A glutamine in one of the target's helices, its amide able to both give and accept hydrogen bonds, lay against two strands of the starting binder. The target was sulfite oxidase from Candidatus Kryptonia, possibly a single domain of it, and the binder was a 64-residue minibinder.

Target sequence: MPFFIVQHRHESNNCPAKNPELGQMLLKHLASAKDYKIEIKSEGVVDGSHRLFLFVESESRENVENFMKPFSQFGEVEILSASLCESVVERGGC

Starting binder: NSPRTKTVDGYLFTYRWEGDKVRVIVWDKKTLKWLEFYLDAKKYRKFDEDLARELIRRFKEENQ

The predicted pose of the binder on its target:
């Protein structure tokens, strides 16, 4: 299944976590990833820099784009096609 | 220019004027479904309850 590394970055004045109701909604959205045919393997926010990273599996980039649409209102979203390190070593190249 | 938030009739709105458009995301808080709307900023100069209820009507039409 295709693997993606997703980064969302926003400026501190746009941080959705400053609004508890919105923050809880976005957490519930992340928990609903399977409804978008996305499996989140890991996620986290880099302390002090307002950057969210997701490591996800999905059949298509389009599913990831749709899932990330609500976050794009607060700042940029990058979606990068990626491979596990084991896959890179097995095929002999990045 | 930060997105603003308003809750009306069980729906959460996040909205921001982005040039000639107002970008609005509408969440049904019960179902977690959401939709995105782009509105003409020249026509819609403020986000009030009348606009919110119109977007709820459109939301329901698209999801039912």
């Amino acid at each position: 299944m295709p693997f993606f590394i997703v980064q969302h970055r926003h400026e501190s004045n746009n941080c959705p976590a400053k609004n508890p109701e919105l923050g809880q909604m976005l957490l519930k959205h992340l928990a609903s990833a399977k409804d978008y045919k996305i499996e989140i393997k890991s996620e986290g926010v880099v302390d002090g820099s307002h950057r969210l990273f997701l490591f996800v599996e999905s059949e298509s980039r389009e599913n990831v784009e749709n899932f990330m649409k609500p976050f794009s209102q607060f700042g940029e979203v990058e979606i990068l096609s990626a491979s596990l390190c084991e896959s890179v070593v097995e095929r002999g190249g990045c | 220019n930060s997105p603003r938030t308003k809750t009306v009739d069980g729906y959460l709105f996040t909205y921001r004027w982005e040039g000639d458009k107002v970008r609005v995301i509408v969440w049904d808080k019960k179902t977690l479904k959401w939709l995105e709307f782009y509105l003409d900023a020249k026509k819609y100069r403020k986000f009030d309850e009348d606009l919110a209820r119109e977007l709820i009507r459109r939301f329901k039409e698209e999801n039912q």

That glutamine, Gln73, belonged to a largely helical site that also offered the nonpolar Leu22, Met25, Pro70 and Phe74. Nothing was measured in a lab: the structures were predicted, and each effect was judged by computation. All mutations were in the binder, and each variant was compared with its parent, the best design up to that point.

## Variant 1: K29M/E36L

Binder Lys29 formed a salt bridge with target Glu21 and packed on Met25, while binder Glu36 paired with target Lys69. Computed binding went down with K29M/E36L. The model found no reliable pose, so losing two charge pairs was only a plausible explanation.

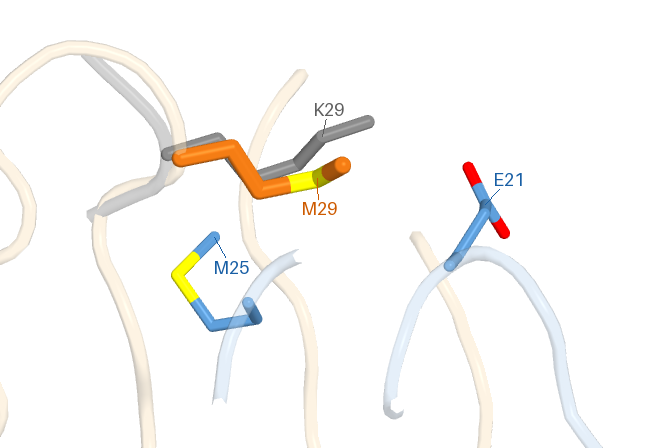
K29M beside target Glu21 and Met25, with the old side chain gray, the new one orange and target residues blue. Only one of the repeated predictions is pictured each time, with dashes for its possible hydrogen bonds; some don't hold up in repeat predictions, and the text doesn't count them.

## Variant 2: S2F/I25H/W27M

Binder Ser2 hydrogen-bonded to target Asn13 and Asn14, and binder Ile25 rested on Pro70 and Gln73. The binder's Trp27 covered target Met25, Leu26, His29 and Pro70. Predicted affinity decreased sharply, and placement became uncertain. Methionine probably could not replace the broad indole ring, though all three mutations were suspects.

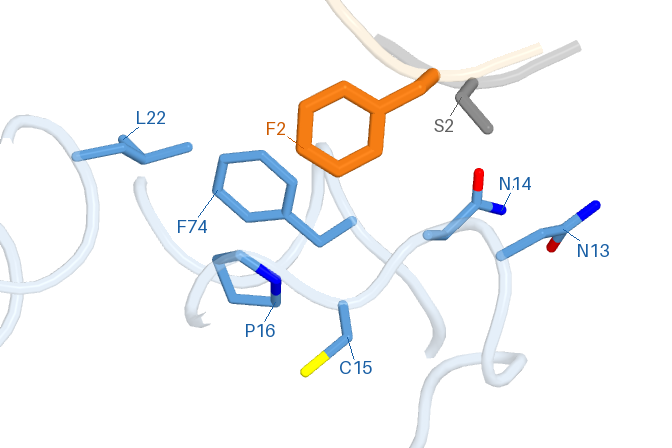
S2F near target Asn13, Asn14, Leu22 and Phe74.

## Variant 3: R23N/W27L

Binder Arg23 hydrogen-bonded to the target's Lys69 backbone, Ser72 and Gln73. Changing it along with Trp27, which spanned four target residues, sent computed binding far down. No dependable complex emerged; both replacements were smaller and may have lacked the reach.

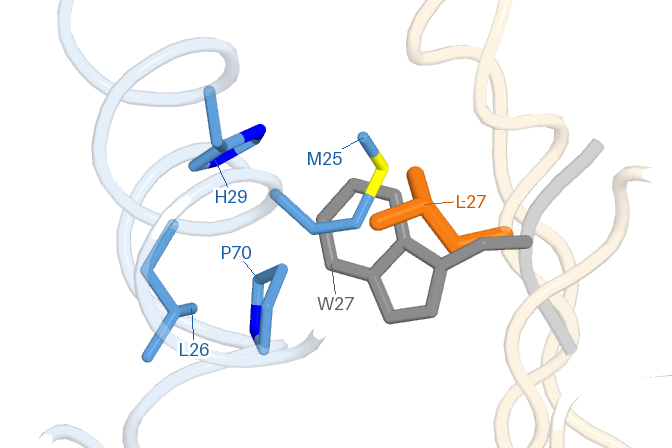
W27L with target Met25, Leu26, His29 and Pro70.

## Variant 4: P3V/T7S/L32I

Binder Pro3 packed on target Asn14, Gln73 and Phe74, binder Thr7 hydrogen-bonded to Glu21, and binder Leu32 lay on Met25 and Lys28. Predicted affinity increased greatly, making this the parent.

Val3 kept the packing and added a backbone hydrogen bond to target Asn14, plausibly because valine has the backbone NH that proline lacks. Ser7 retained its bond, and Ile32 also reached target His29. These additions may have outweighed two contacts lost elsewhere, but no mutation was tested alone.

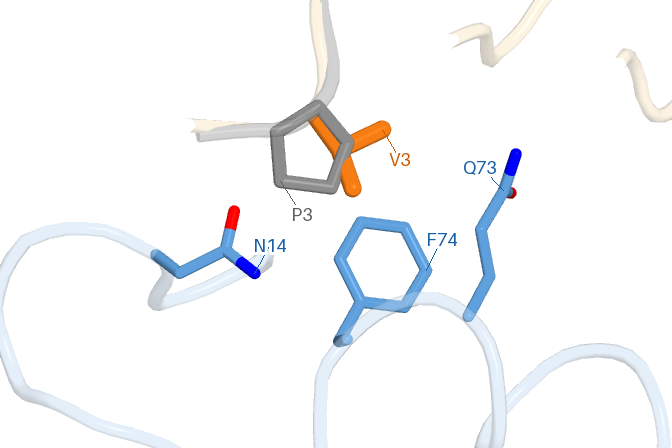
P3V with target Asn14, Gln73 and Phe74.

## Variant 5: V3P/I32G/W34Q

Binder Val3 bonded to target Asn14, and binder Ile32 covered Met25, Lys28 and His29. The binder's Trp34 hydrogen-bonded to target Tyr36 and packed on Lys69 and Pro70. Computed binding went down steeply. Proline gave up Asn14, glycine only grazed Lys28, and glutamine kept Tyr36 and Pro70 but lost Lys69. Thinner packing and the missing backbone bond were the likely costs.

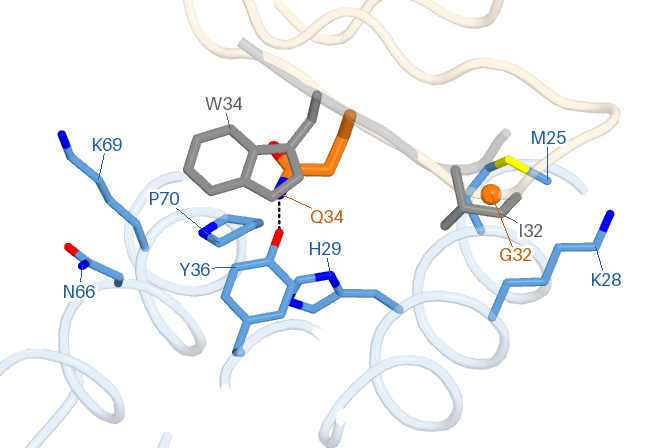
W34Q and I32G near target Met25, Lys28, His29, Tyr36, Lys69 and Pro70.

## Variant 6: K6R/E36D

Binder Lys6 had no lasting target contact, whereas binder Glu36 made its salt bridge with target Lys69. Computed binding went up, and both mutations were carried forward.

Arg6 made no steady contact either, and the shorter Asp36 hardly reached Lys69, suggesting that bridge was dispensable. Elsewhere, binder Arg16 gained a bond to the target's Gln73 backbone and binder Leu12 regained packing on Glu21, while two hydrogen bonds disappeared. These shifts did not clearly explain the gain.

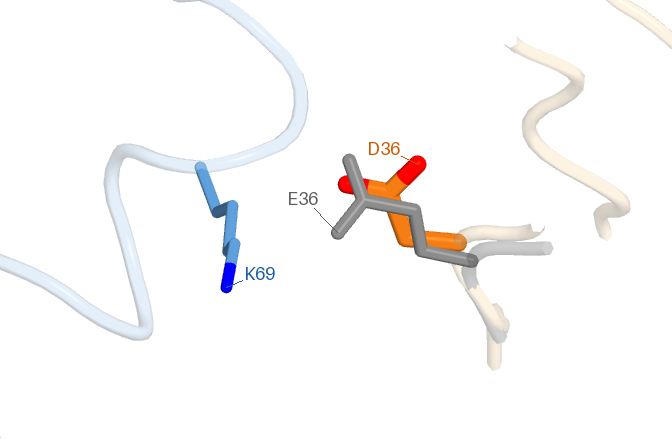
E36D beside target Lys69.

## Variant 7: S2L/E18V/E54K

Binder Ser2 now only brushed target Asn13 and Asn14, and binder Glu18 and Glu54 had no steady partners. Predicted affinity increased, so this became the parent. Leu2 packed on target Asn13, and binder Arg23 added a bond to the Ser72 backbone. Either could have helped, as could removing two negative charges, although Val18 and Lys54 made no regular contact.

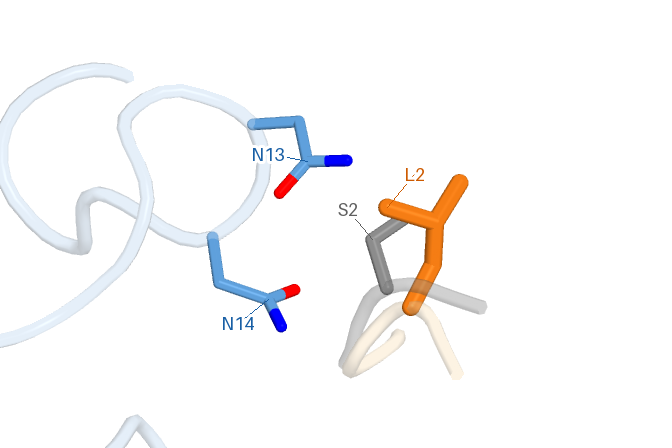
S2L with target Asn13 and Asn14.

## Variant 8: N1S/L2A/V3I

Binder Asn1 and Val3 made backbone hydrogen bonds to target Asn14, with Leu2 against Asn13. The result was a large decrease in predicted affinity. Both bonds vanished and Ala2 merely skimmed Asn14, though Ile3 preserved valine's packing. The binder's N-terminus had probably loosened from the target loop.

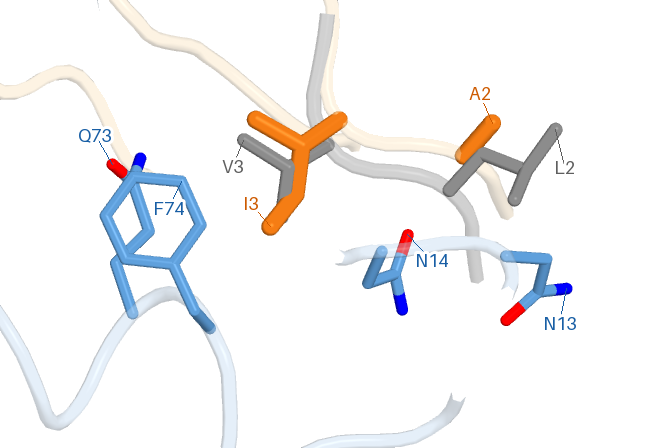
V3I and L2A with target Asn13, Asn14, Gln73 and Phe74.

## Variant 9: R23E/I25K/K29S

Binder Arg23 bonded to target Lys69, Ser72 and Gln73, binder Ile25 packed on Pro70 and Gln73, and binder Lys29 paired with Glu21. Computed binding dropped a long way. Glu23 lost the hydrogen bonds, as expected for a carboxylate that cannot donate to backbone carbonyls, and Ser29 lost the salt bridge. Lys25 still packed, but its charge may have suited the proline surface poorly.

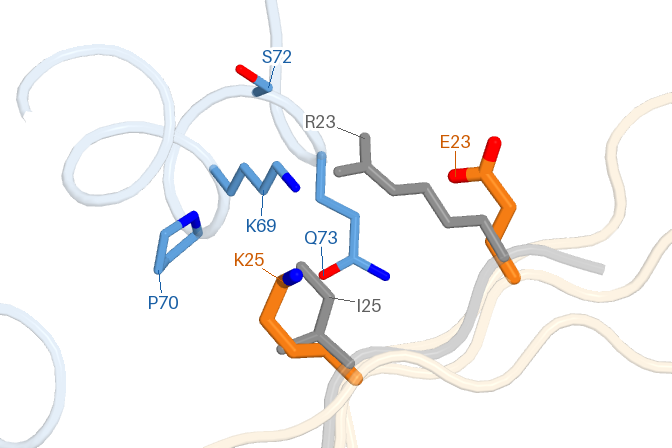
I25K and R23E with target Lys69, Pro70, Ser72 and Gln73.

## Variant 10: Y15T/I32L/W34V

Binder Tyr15 scarcely met target Gln73, binder Ile32 lay on Met25, Lys28 and His29, and binder Trp34 engaged Tyr36, Lys69 and Pro70. Predicted affinity decreased. Thr15 remained marginal, Leu32 lost target His29, and Val34 kept only Pro70. Reduced coverage was a likely cause, along with valine's inability to hydrogen-bond through its side chain.

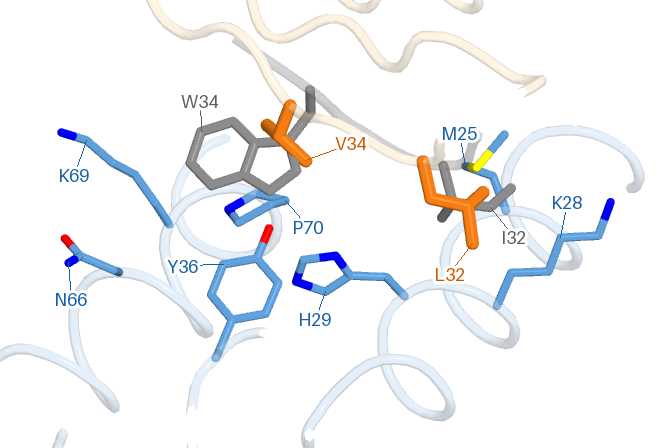
W34V and I32L near target Met25, Lys28, His29, Tyr36, Lys69 and Pro70.

## Variant 11: K21R/K46T

Neither Lys21 nor Lys46 of the binder touched the target consistently. Computed binding was essentially unchanged, and the parent stayed. The replacements also lay clear of the interface, which presumably explained the tolerance.

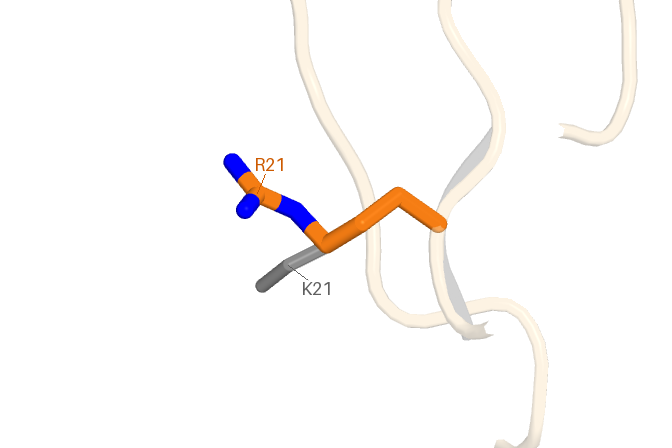
K21R, with no target residue close enough to draw.

## Variant 12: L2M/V24L/W27R

Binder Leu2 packed on target Asn13, binder Val24 grazed Gln73, and binder Trp27 covered Met25, Leu26, His29 and Pro70. Predicted affinity decreased heavily, with no trustworthy pose to inspect. Putting charged arginine on that mostly nonpolar patch seemed the likeliest problem.

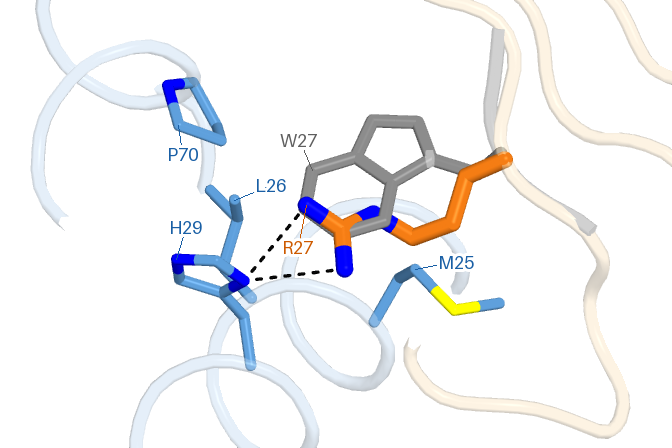
W27R with target Met25, Leu26, His29 and Pro70.

## Variant 13: N1M/I32G/W34Y

Binder Asn1 bonded to target Asn14, binder Ile32 packed around Met25 and Lys28, and binder Trp34 bonded to Tyr36. Computed binding went down by a wide margin. Met1 lost its bond, and Gly32 made only glancing contacts. Tyr34 packed on target His29 and Pro70 but missed Tyr36 and Lys69. As in variant 5, binder Leu12 and Trp27 also lost packing, hinting that Ile32 or Trp34 helped seat the sheet.

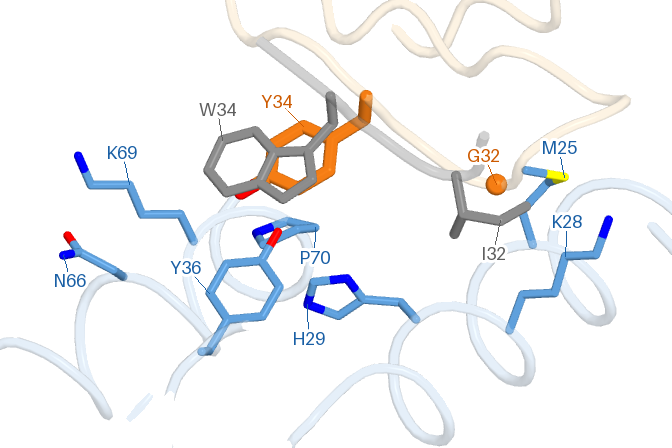
W34Y and I32G near target Met25, Lys28, His29, Tyr36, Lys69 and Pro70.

## Variant 14: R23T/I25F/W27N

The binder's Arg23, Ile25 and Trp27 ran along one strand, covering the target from Ser72 and Gln73 across Pro70 to Met25. A major decrease in predicted affinity followed. Thr23 held only Gln73, and Asn27 barely met Met25. Phe25 added packing on target Lys69 and binder Trp34 shifted onto Leu26 and His29, apparently without making up for the missing indole and arginine bonds.

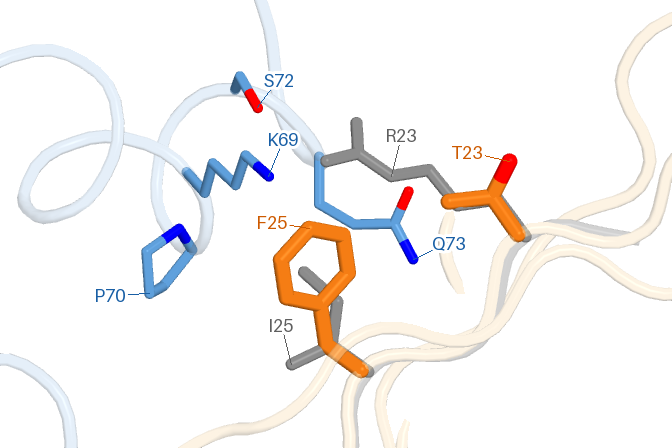
I25F and R23T with target Lys69, Pro70, Ser72 and Gln73.

## Variant 15: T14I/I25L/K29E

Binder Thr14 packed on target Leu22 and Phe74 and hydrogen-bonded twice to Gln73. Binder Ile25 sat on Pro70 and Gln73, and binder Lys29 paired with Glu21. Computed binding went far down. Ile14, lacking a hydroxyl, kept only Leu22, while Leu25 preserved its contacts. Glu29 placed a negative charge near target Glu21, so repulsion probably compounded the lost Gln73 bonds.

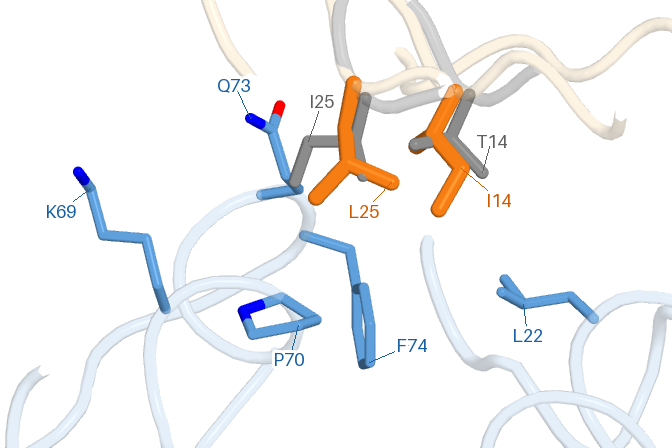
T14I and I25L with target Leu22, Lys69, Pro70, Gln73 and Phe74.

## Variant 16: T14S/R23Q/K29A

Binder Thr14 and Arg23 both bonded to target Gln73, and binder Lys29 to Glu21. Here predicted affinity decreased. Ser14 kept both Gln73 bonds but lost Leu22 and Phe74, suggesting that threonine's methyl supplied the packing. Gln23 retained only Gln73, and Ala29 had no salt bridge. Keeping the Gln73 bonds may have limited the damage.

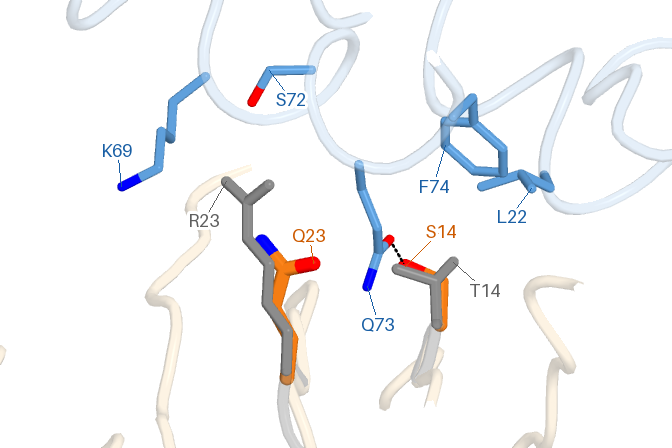
T14S and R23Q with target Leu22, Lys69, Ser72, Gln73 and Phe74.

## Variant 17: L2Y/R16K/R23Y

Binder Leu2 rested on target Asn13, binder Arg16 only skirted Ser72 and Gln73, and binder Arg23 bonded to Lys69, Ser72 and Gln73. Computed binding went down. Tyr2 and Lys16 made faint contacts, while Tyr23 held Gln73 alone. A restored salt bridge from binder Asp36 to target Lys69 apparently did not offset the lost arginine bonds and leucine packing.

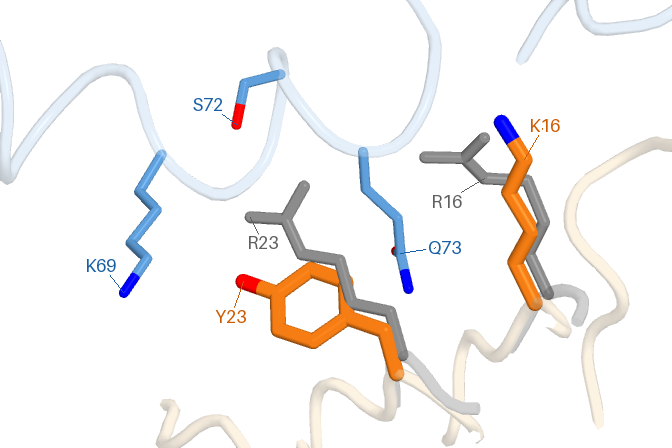
R23Y and R16K with target Lys69, Ser72 and Gln73.

## The final design and its target

Variant 7 was the best overall, carrying S2L/P3V/K6R/T7S/E18V/L32I/E36D/E54K. Its interface was confidently modelled, with predicted affinity far above that of the start.

Final binder: NLVRTRSVDGYLFTYRWVGDKVRVIVWDKKTIKWLDFYLDAKKYRKFDEDLARKLIRRFKEENQ

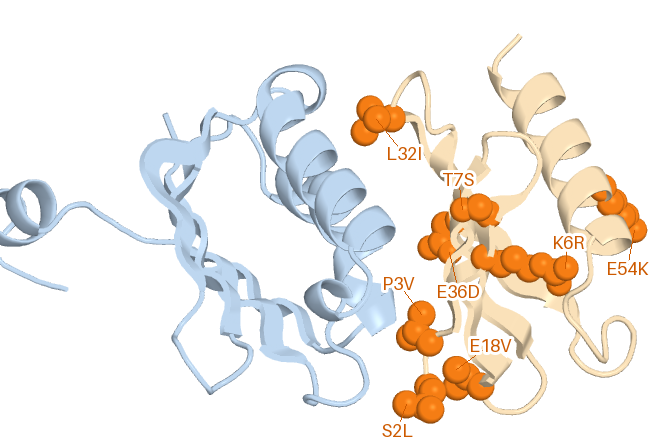
The whole final complex, with the target pale blue, the binder pale orange and side chains that differ from the start as orange spheres.

Because mutations came in groups, the preferences at single positions remained inferences. The predictions favored a broad nonpolar center, with binder Trp27 over target Met25, Leu26, His29 and Pro70, flanked by binder Leu12, Ile25 and Ile32. Binder Trp34 extended that surface and bonded to target Tyr36.

Around the center, they favored arginine at binder position 23 for the target's Lys69 backbone and Ser72, and threonine at 14 to bond with Gln73 while packing on Leu22 and Phe74. Target Glu21 was best met by binder Lys29 and a small hydroxyl side chain at 7. Binder Asn1, Leu2 and Val3 suited the target's Asn13 and Asn14 loop, whereas a salt bridge to Lys69 appeared optional.

The predictions argued against replacing either interface tryptophan or Arg23, and against proline at binder position 3, charge at 25, an acid at 29 or glycine at 32.